Interviewer: What is the target, and what is the site like?

Designer: It is a DUF736 family protein from Burkholderia. The site spans beta strands and neighbouring loops, with a mix of hydrophobic and charged side chains.

Interviewer: The target sequence is: MLRAFRAELRVNTDPKRLFWKKKGESVAADYAADVTGSGSGTKIAIAGIRDTAASGKMYIRLAFVAGEGANKTYFRGNLFDNDRKVEGRNHPDYTGDLSVNPETGDKLRLAAWIKFDDPNDESTAFLSLDVSEYRRAAGEAADSKA

The starting design, a 64-residue minibinder, is: MDYEELYRSLSPEERREFEEYAREFERRRAAGETLRSVFRHLQGVSSPNAFRYAAYYLRRRGRR

Co-folded model of the target and the binder:
Amino acid sequence: MLRAFRAELRVNTDPKRLFWKKKGESVAADYAADVTGSGSGTKIAIAGIRDTAASGKMYIRLAFVAGEGANKTYFRGNLFDNDRKVEGRNHPDYTGDLSVNPETGDKLRLAAWIKFDDPNDESTAFLSLDVSEYRRAAGEAADSKA
Amino acid sequence: MDYEELYRSLSPEERREFEEYAREFERRRAAGETLRSVFRHLQGVSSPNAFRYAAYYLRRRGRR
């Protein structure tokens, strides 16, 4: 099944790279990545689109396709602006969740940093995406789940 | 894809949105805003076609 990995989400300029909003409705993706999952060798295709939350704030909707051919599995997640990011090190620019099993509520943690291959060239920007398992937060109550 | 053709195919609203983005981008960079801050500004280009052209514009701009 889908496990922890990293990806470089780049601004998508290929009009054939689609994000499927729902059955029968798709748009060209705003962001895309293709990776191979560590350890398993599973191919993972990621597409993202920008959207607006009810609050008026922008966020990024993500779709993940793991596997190939008839064995594809689909997952969804969101990246939200990290309003509490401070000038300091290693705070992600975006945070969110990836749903891996909607029946159980199992999820992975999403975090993304805006990075540049060339720090003097705006066109080399990408979102450095980290997909990780939640560790129980230090100090988490014995049962804080609803 | 031919981005000159994409530009010519933009609606008047899409073209206006891209041109506003490009002007604001140049102003922010000239004012010394960080690359990260300017990249976040790209997120606000709502039209997908304007966004794609804006991303292309950045790519060409960065190569100088």

How is each trial judged?

Designer: Every structure and every effect on binding comes from a model that predicts and rates the interface, so nothing is measured. Each trial is compared with the parent sequence, the best design up to that point.

Interviewer: What happens with G62Y in the binder?

Designer: G62 sits in a loop near the C terminus. Its contacts are unknown, because the starting design cannot be placed reliably on the target. The substitution is predicted to be tolerated, scoring about the same, and is not kept. Y62 rests against target E122, which apparently adds little.

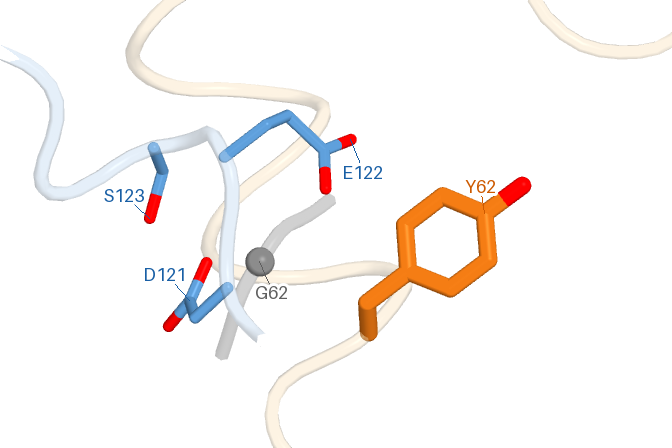
G62Y is shown with target D121, E122 and S123, with the old residue in gray, the new one in orange and the target's residues in blue. Dashes in these pictures mark polar contacts in a single prediction; the text follows the consensus of the predictions, so the two can differ.

Interviewer: What about A55W?

Designer: A55 is in the binder's fourth helix, again without reliable contacts. This substitution is predicted to be advantageous, and the variant becomes the parent sequence. W55 packs against target V11 and S123. The broad indole ring probably covers surface that a methyl group cannot reach, helping the binder settle in one position.

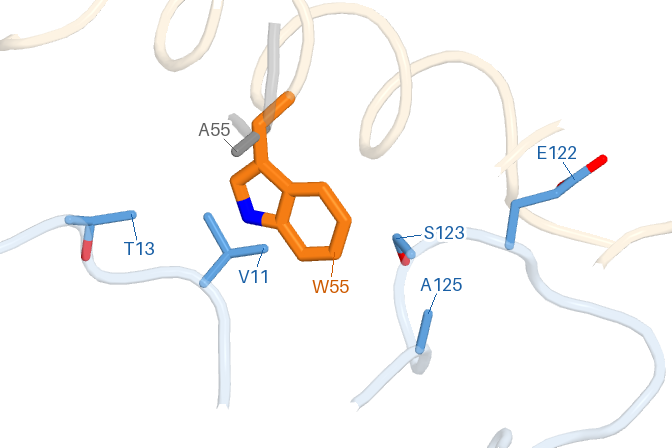
A55W is shown with target V11, T13 and S123.

Interviewer: And L42W together with Q43E?

Designer: Both are in the third helix. L42 only grazes target R50, while Q43 hydrogen bonds to target Y31 and Y94 and has a backbone hydrogen bond with R50. The pair scores above the parent sequence and is carried forward. W42 still only grazes R50. E43 keeps the bonds to R50 and Y94, loses Y31 and packs against target M58. Binder F39, R52 and L58 also gain packing against target L127, T13 and S123, respectively. The whole face may fit more closely, but neither substitution can be credited alone.

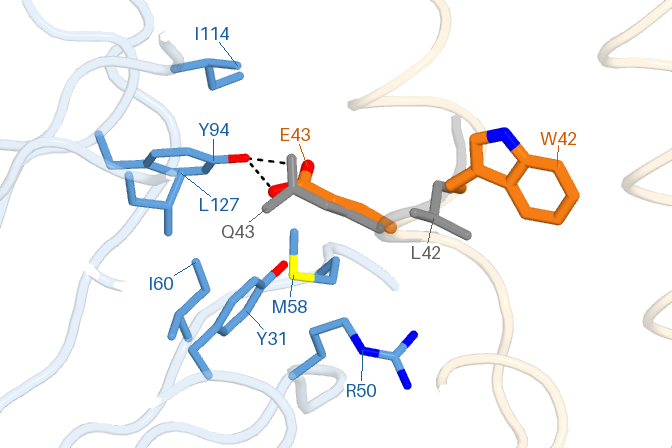
L42W and Q43E are shown with target Y31, R50, M58 and Y94.

Interviewer: How does L35P fare?

Designer: L35, early in the third helix, lies against target F116, P119, N120 and E122. The variant is predicted to bind more tightly and becomes the parent sequence. P35 keeps those partners except P119. Binder R36, V38 and W42 now pack against target F116, E122 and V11, respectively, while binder F25 and R29 give up their hold on E122. Proline often suits the first turn of a helix, and here it may help seat the helix beside the target loop.

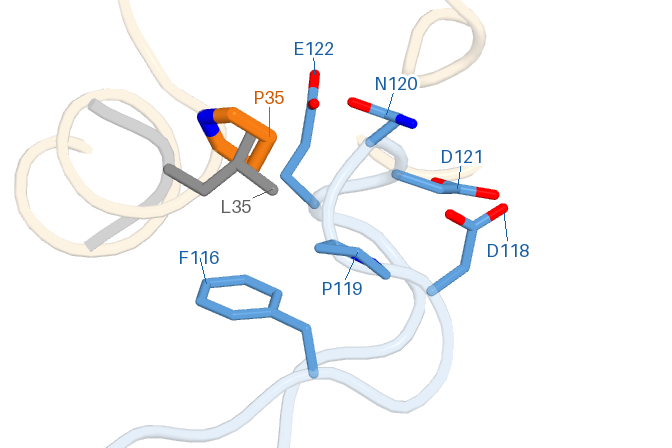
L35P is shown with target F116, P119, N120 and E122.

Interviewer: What does R59K do?

Designer: R59, in the fourth helix, packs against target S123. Lysine scores below it, so arginine stays. K59 still meets S123, but contacts shift elsewhere, and the salt bridge from binder R52 to target D30 is among the losses. Since the charge is unchanged, arginine's length or shape may matter.

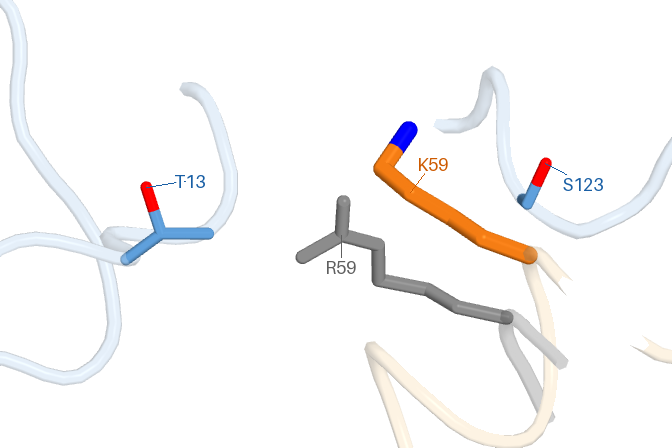
R59K is shown with target T13 and S123.

Interviewer: And G62H?

Designer: In this parent sequence, G62 just brushes target D121 and E122. The variant is a poorer predicted binder and is set aside. H62 packs against D121, but binder P35 loses target N120 and E122, and binder R36 shifts its packing from target F116 to K85. Making room for the ring may disturb the third helix's fit.

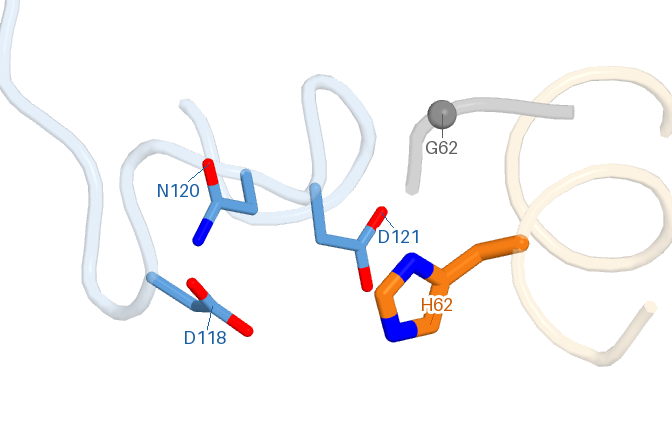
G62H is shown with target D118, N120 and D121, with the old binder laid onto the new pose.

Interviewer: What about R40Q?

Designer: R40, in the third helix, forms a salt bridge with target D81 and lies against I114. The substitution is predicted to be severely damaging, so R40 remains. Q40 keeps the I114 packing but, being neutral, cannot form the salt bridge. That points to the charge pair as arginine's main contribution.

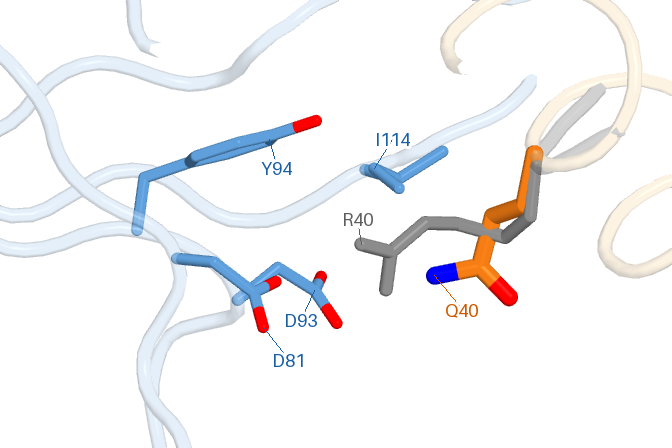
R40Q is shown with target D81, D93, Y94 and I114.

Interviewer: How does G62L compare?

Designer: The glycine has only glancing contact with target D121 and E122. Leucine scores far below it and is dropped. L62 packs against D121, while binder S46, R52 and Y56 lose polar links to target R50, D30 and T13, respectively. A hydrophobic side chain is a poor match for an acidic loop, and its bulk may shift the binder.

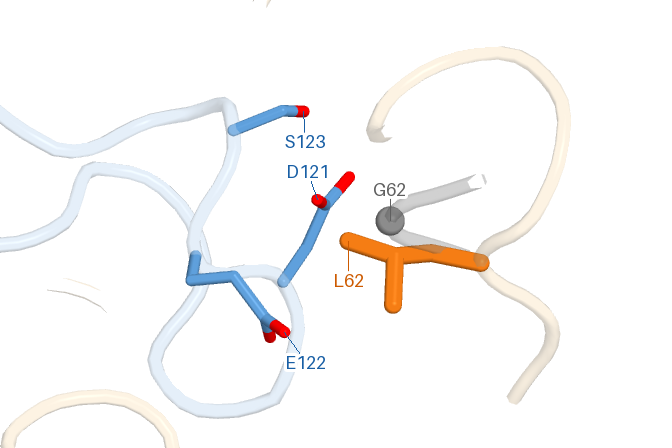
G62L is shown with target D121, E122 and S123.

Interviewer: What happens with F25Y and R36S?

Designer: F25, in the second helix, scarcely reaches target E122. R36, in the third, forms a salt bridge with target D93 and packs against F116. The variant is predicted to bind more weakly and is not kept. Y25 packs against E122 and hydrogen bonds to it, but S36 loses the salt bridge and only skims target I114 and F116. Binder P35 also loses loop contacts. The losses around position 36 may outweigh the new bond, though this trial does not separate the substitutions.

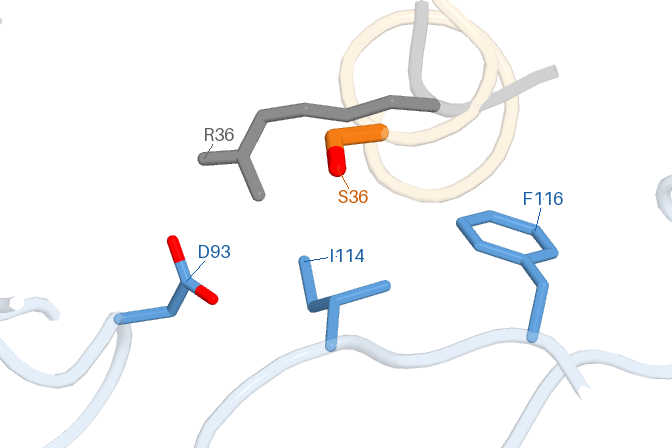
R36S is shown with target D93, I114 and F116.

Interviewer: And F39Y with E43K?

Designer: Both lie in the third helix. F39 sits on a hydrophobic patch formed by target I114, F116 and A125, and E43 hydrogen bonds with target Y94 and R50. This is a much poorer predicted binder, so the parent sequence stands. Its placement is too uncertain to assign contacts. A hydroxyl in that patch or a positive charge near R50 could be responsible, or both.

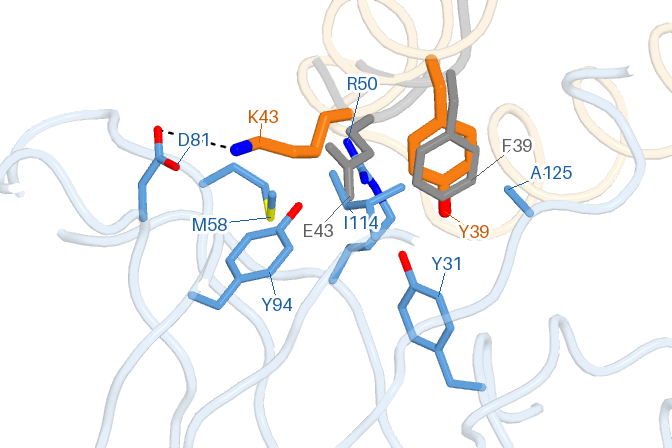
F39Y and E43K are shown with target R50, Y94, I114 and A125.

Interviewer: What about E43L with F51E?

Designer: E43 makes those same hydrogen bonds, and F51, in the fourth helix, lies against target D30 and R50. The pair scores far below the parent sequence and is discarded. No dependable binding arrangement emerges. Leucine's side chain cannot hydrogen bond to Y94, and glutamate would replace an aromatic ring with a negative charge beside D30, so either could contribute.

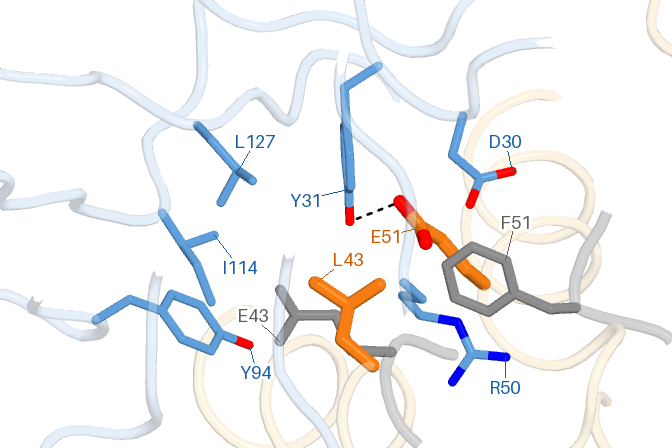
E43L and F51E are shown with target D30, R50 and Y94.

Interviewer: How does G62K fare?

Designer: G62 sits at the fringe of target D121 and E122. Lysine is predicted to be damaging, so glycine stays. K62 packs against D121 without forming a salt bridge, and the same polar links disappear as with leucine. Tyrosine is tolerated in the unsettled starting design, but this parent sequence seems to need glycine's small size or backbone freedom.

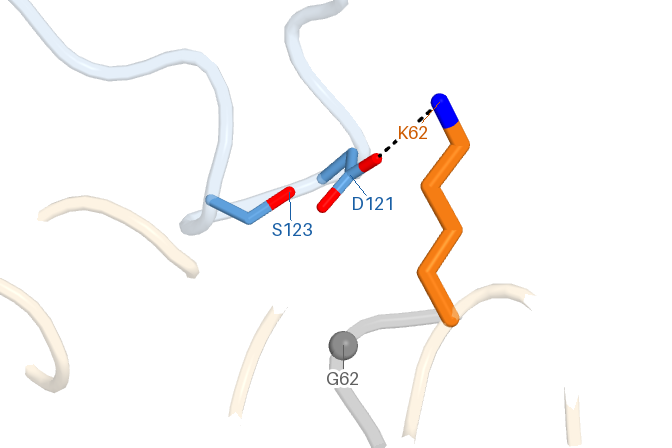
G62K is shown with target D121 and S123, with the old binder laid onto the new pose.

Interviewer: What do R40Y and S47Q do together?

Designer: R40 pairs with target D81 and packs against I114, while S47, in the loop before the fourth helix, lightly touches target R50. The variant is predicted to bind far more weakly and is dropped. It has no trustworthy position on the target. Given R40Q, losing the positive charge is a likely cause, though S47Q may add to it.

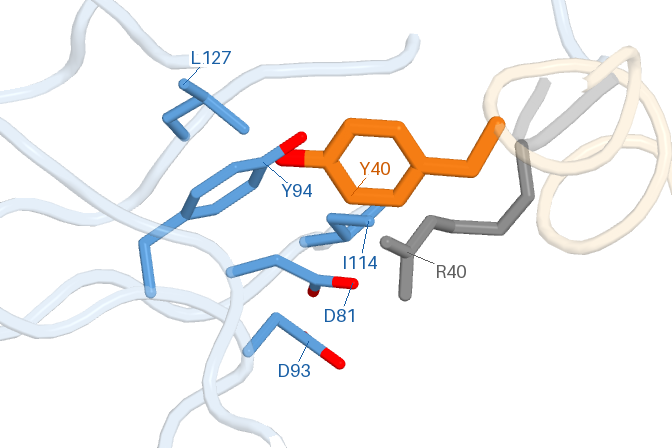
R40Y is shown with target D81, Y94 and I114, with the variant laid onto the parent sequence's pose.

Interviewer: And F39G?

Designer: F39 covers target I114, F116 and A125. Glycine is predicted to be highly damaging, so F39 is retained. The variant cannot be docked with confidence. Removing the ring probably leaves the hydrophobic patch uncovered, and glycine may also destabilize the helix.

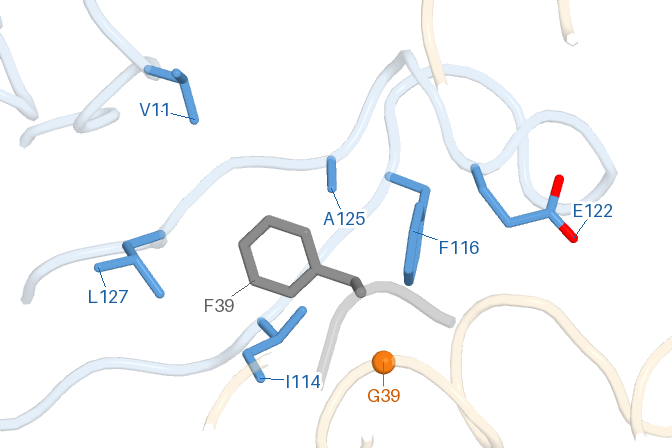
F39G is shown with target I114, F116, A125 and L127.

Interviewer: What about P35I with R36E?

Designer: P35 rests against target F116, N120 and E122, and R36 contacts F116 and pairs with target D93. The pair scores far below the parent sequence and is not carried forward. Its contacts cannot be read reliably. Glutamate would probably repel D93, and isoleucine may suit the helix start less well, but their shares are unknown.

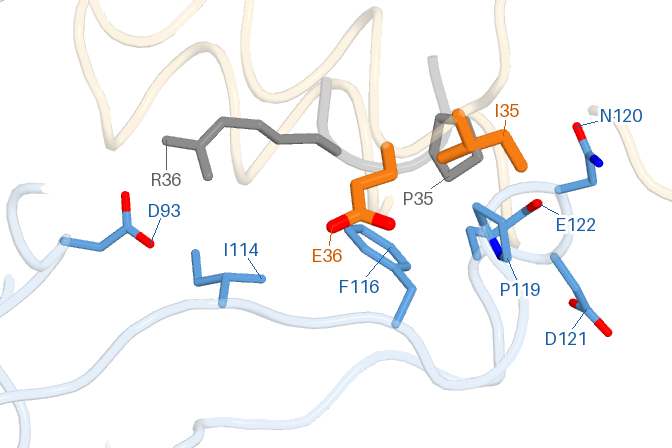
P35I and R36E are shown with target D93, F116, N120 and E122.

Interviewer: How does P48D compare?

Designer: P48 begins the fourth helix and hardly touches target R50. The variant is a far poorer predicted binder, so proline stays. D48 gains a salt bridge with R50 but sits close to the negative charge of target D30, and binder S46 loses its backbone hydrogen bond with R50. Repulsion and the loss of proline's rigidity may outweigh the new pairing.

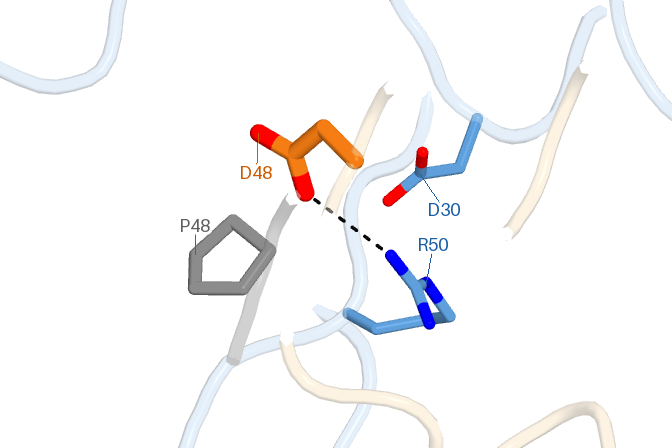
P48D is shown with target D30 and R50.

Interviewer: Which design is best overall?

Designer: The one carrying L35P, L42W, Q43E and A55W. It scores far above the start and has a confidently predicted interface. Its sequence is: MDYEELYRSLSPEERREFEEYAREFERRRAAGETPRSVFRHWEGVSSPNAFRYAWYYLRRRGRR

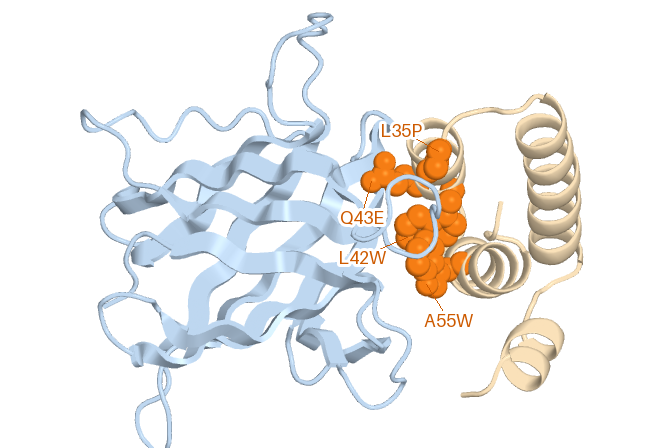
The final complex is shown with the target in pale blue, the binder in pale orange and the side chains that differ from the start as orange spheres.

Interviewer: So what does this target want from a binder?

Designer: The predictions favor hydrophobic packing bordered by matched charges. On the binder's third helix, that means an aromatic F39 over target I114, F116 and A125, a compact P35 beside the target loop, and positive R36 and R40 facing target D93 and D81. W42 and E43, favored as a pair, provide packing against target V11 and a hydrogen bond to Y94.

Binder V45 and S46 then hold target R50 through backbone hydrogen bonds. On the fourth helix, the predictions favor a large ring at 55 against target V11 and S123, and arginine over lysine at 59. Binder F51, R52 and Y56 extend the modelled interface to target R50, D30 and T13, though no trial tests them alone.

The predictions argue against removing the ring at 39 or the charge at 40, placing acidic residues near target D30, and enlarging G62 in this arrangement. They favor preserving these existing contacts over adding one at the edge.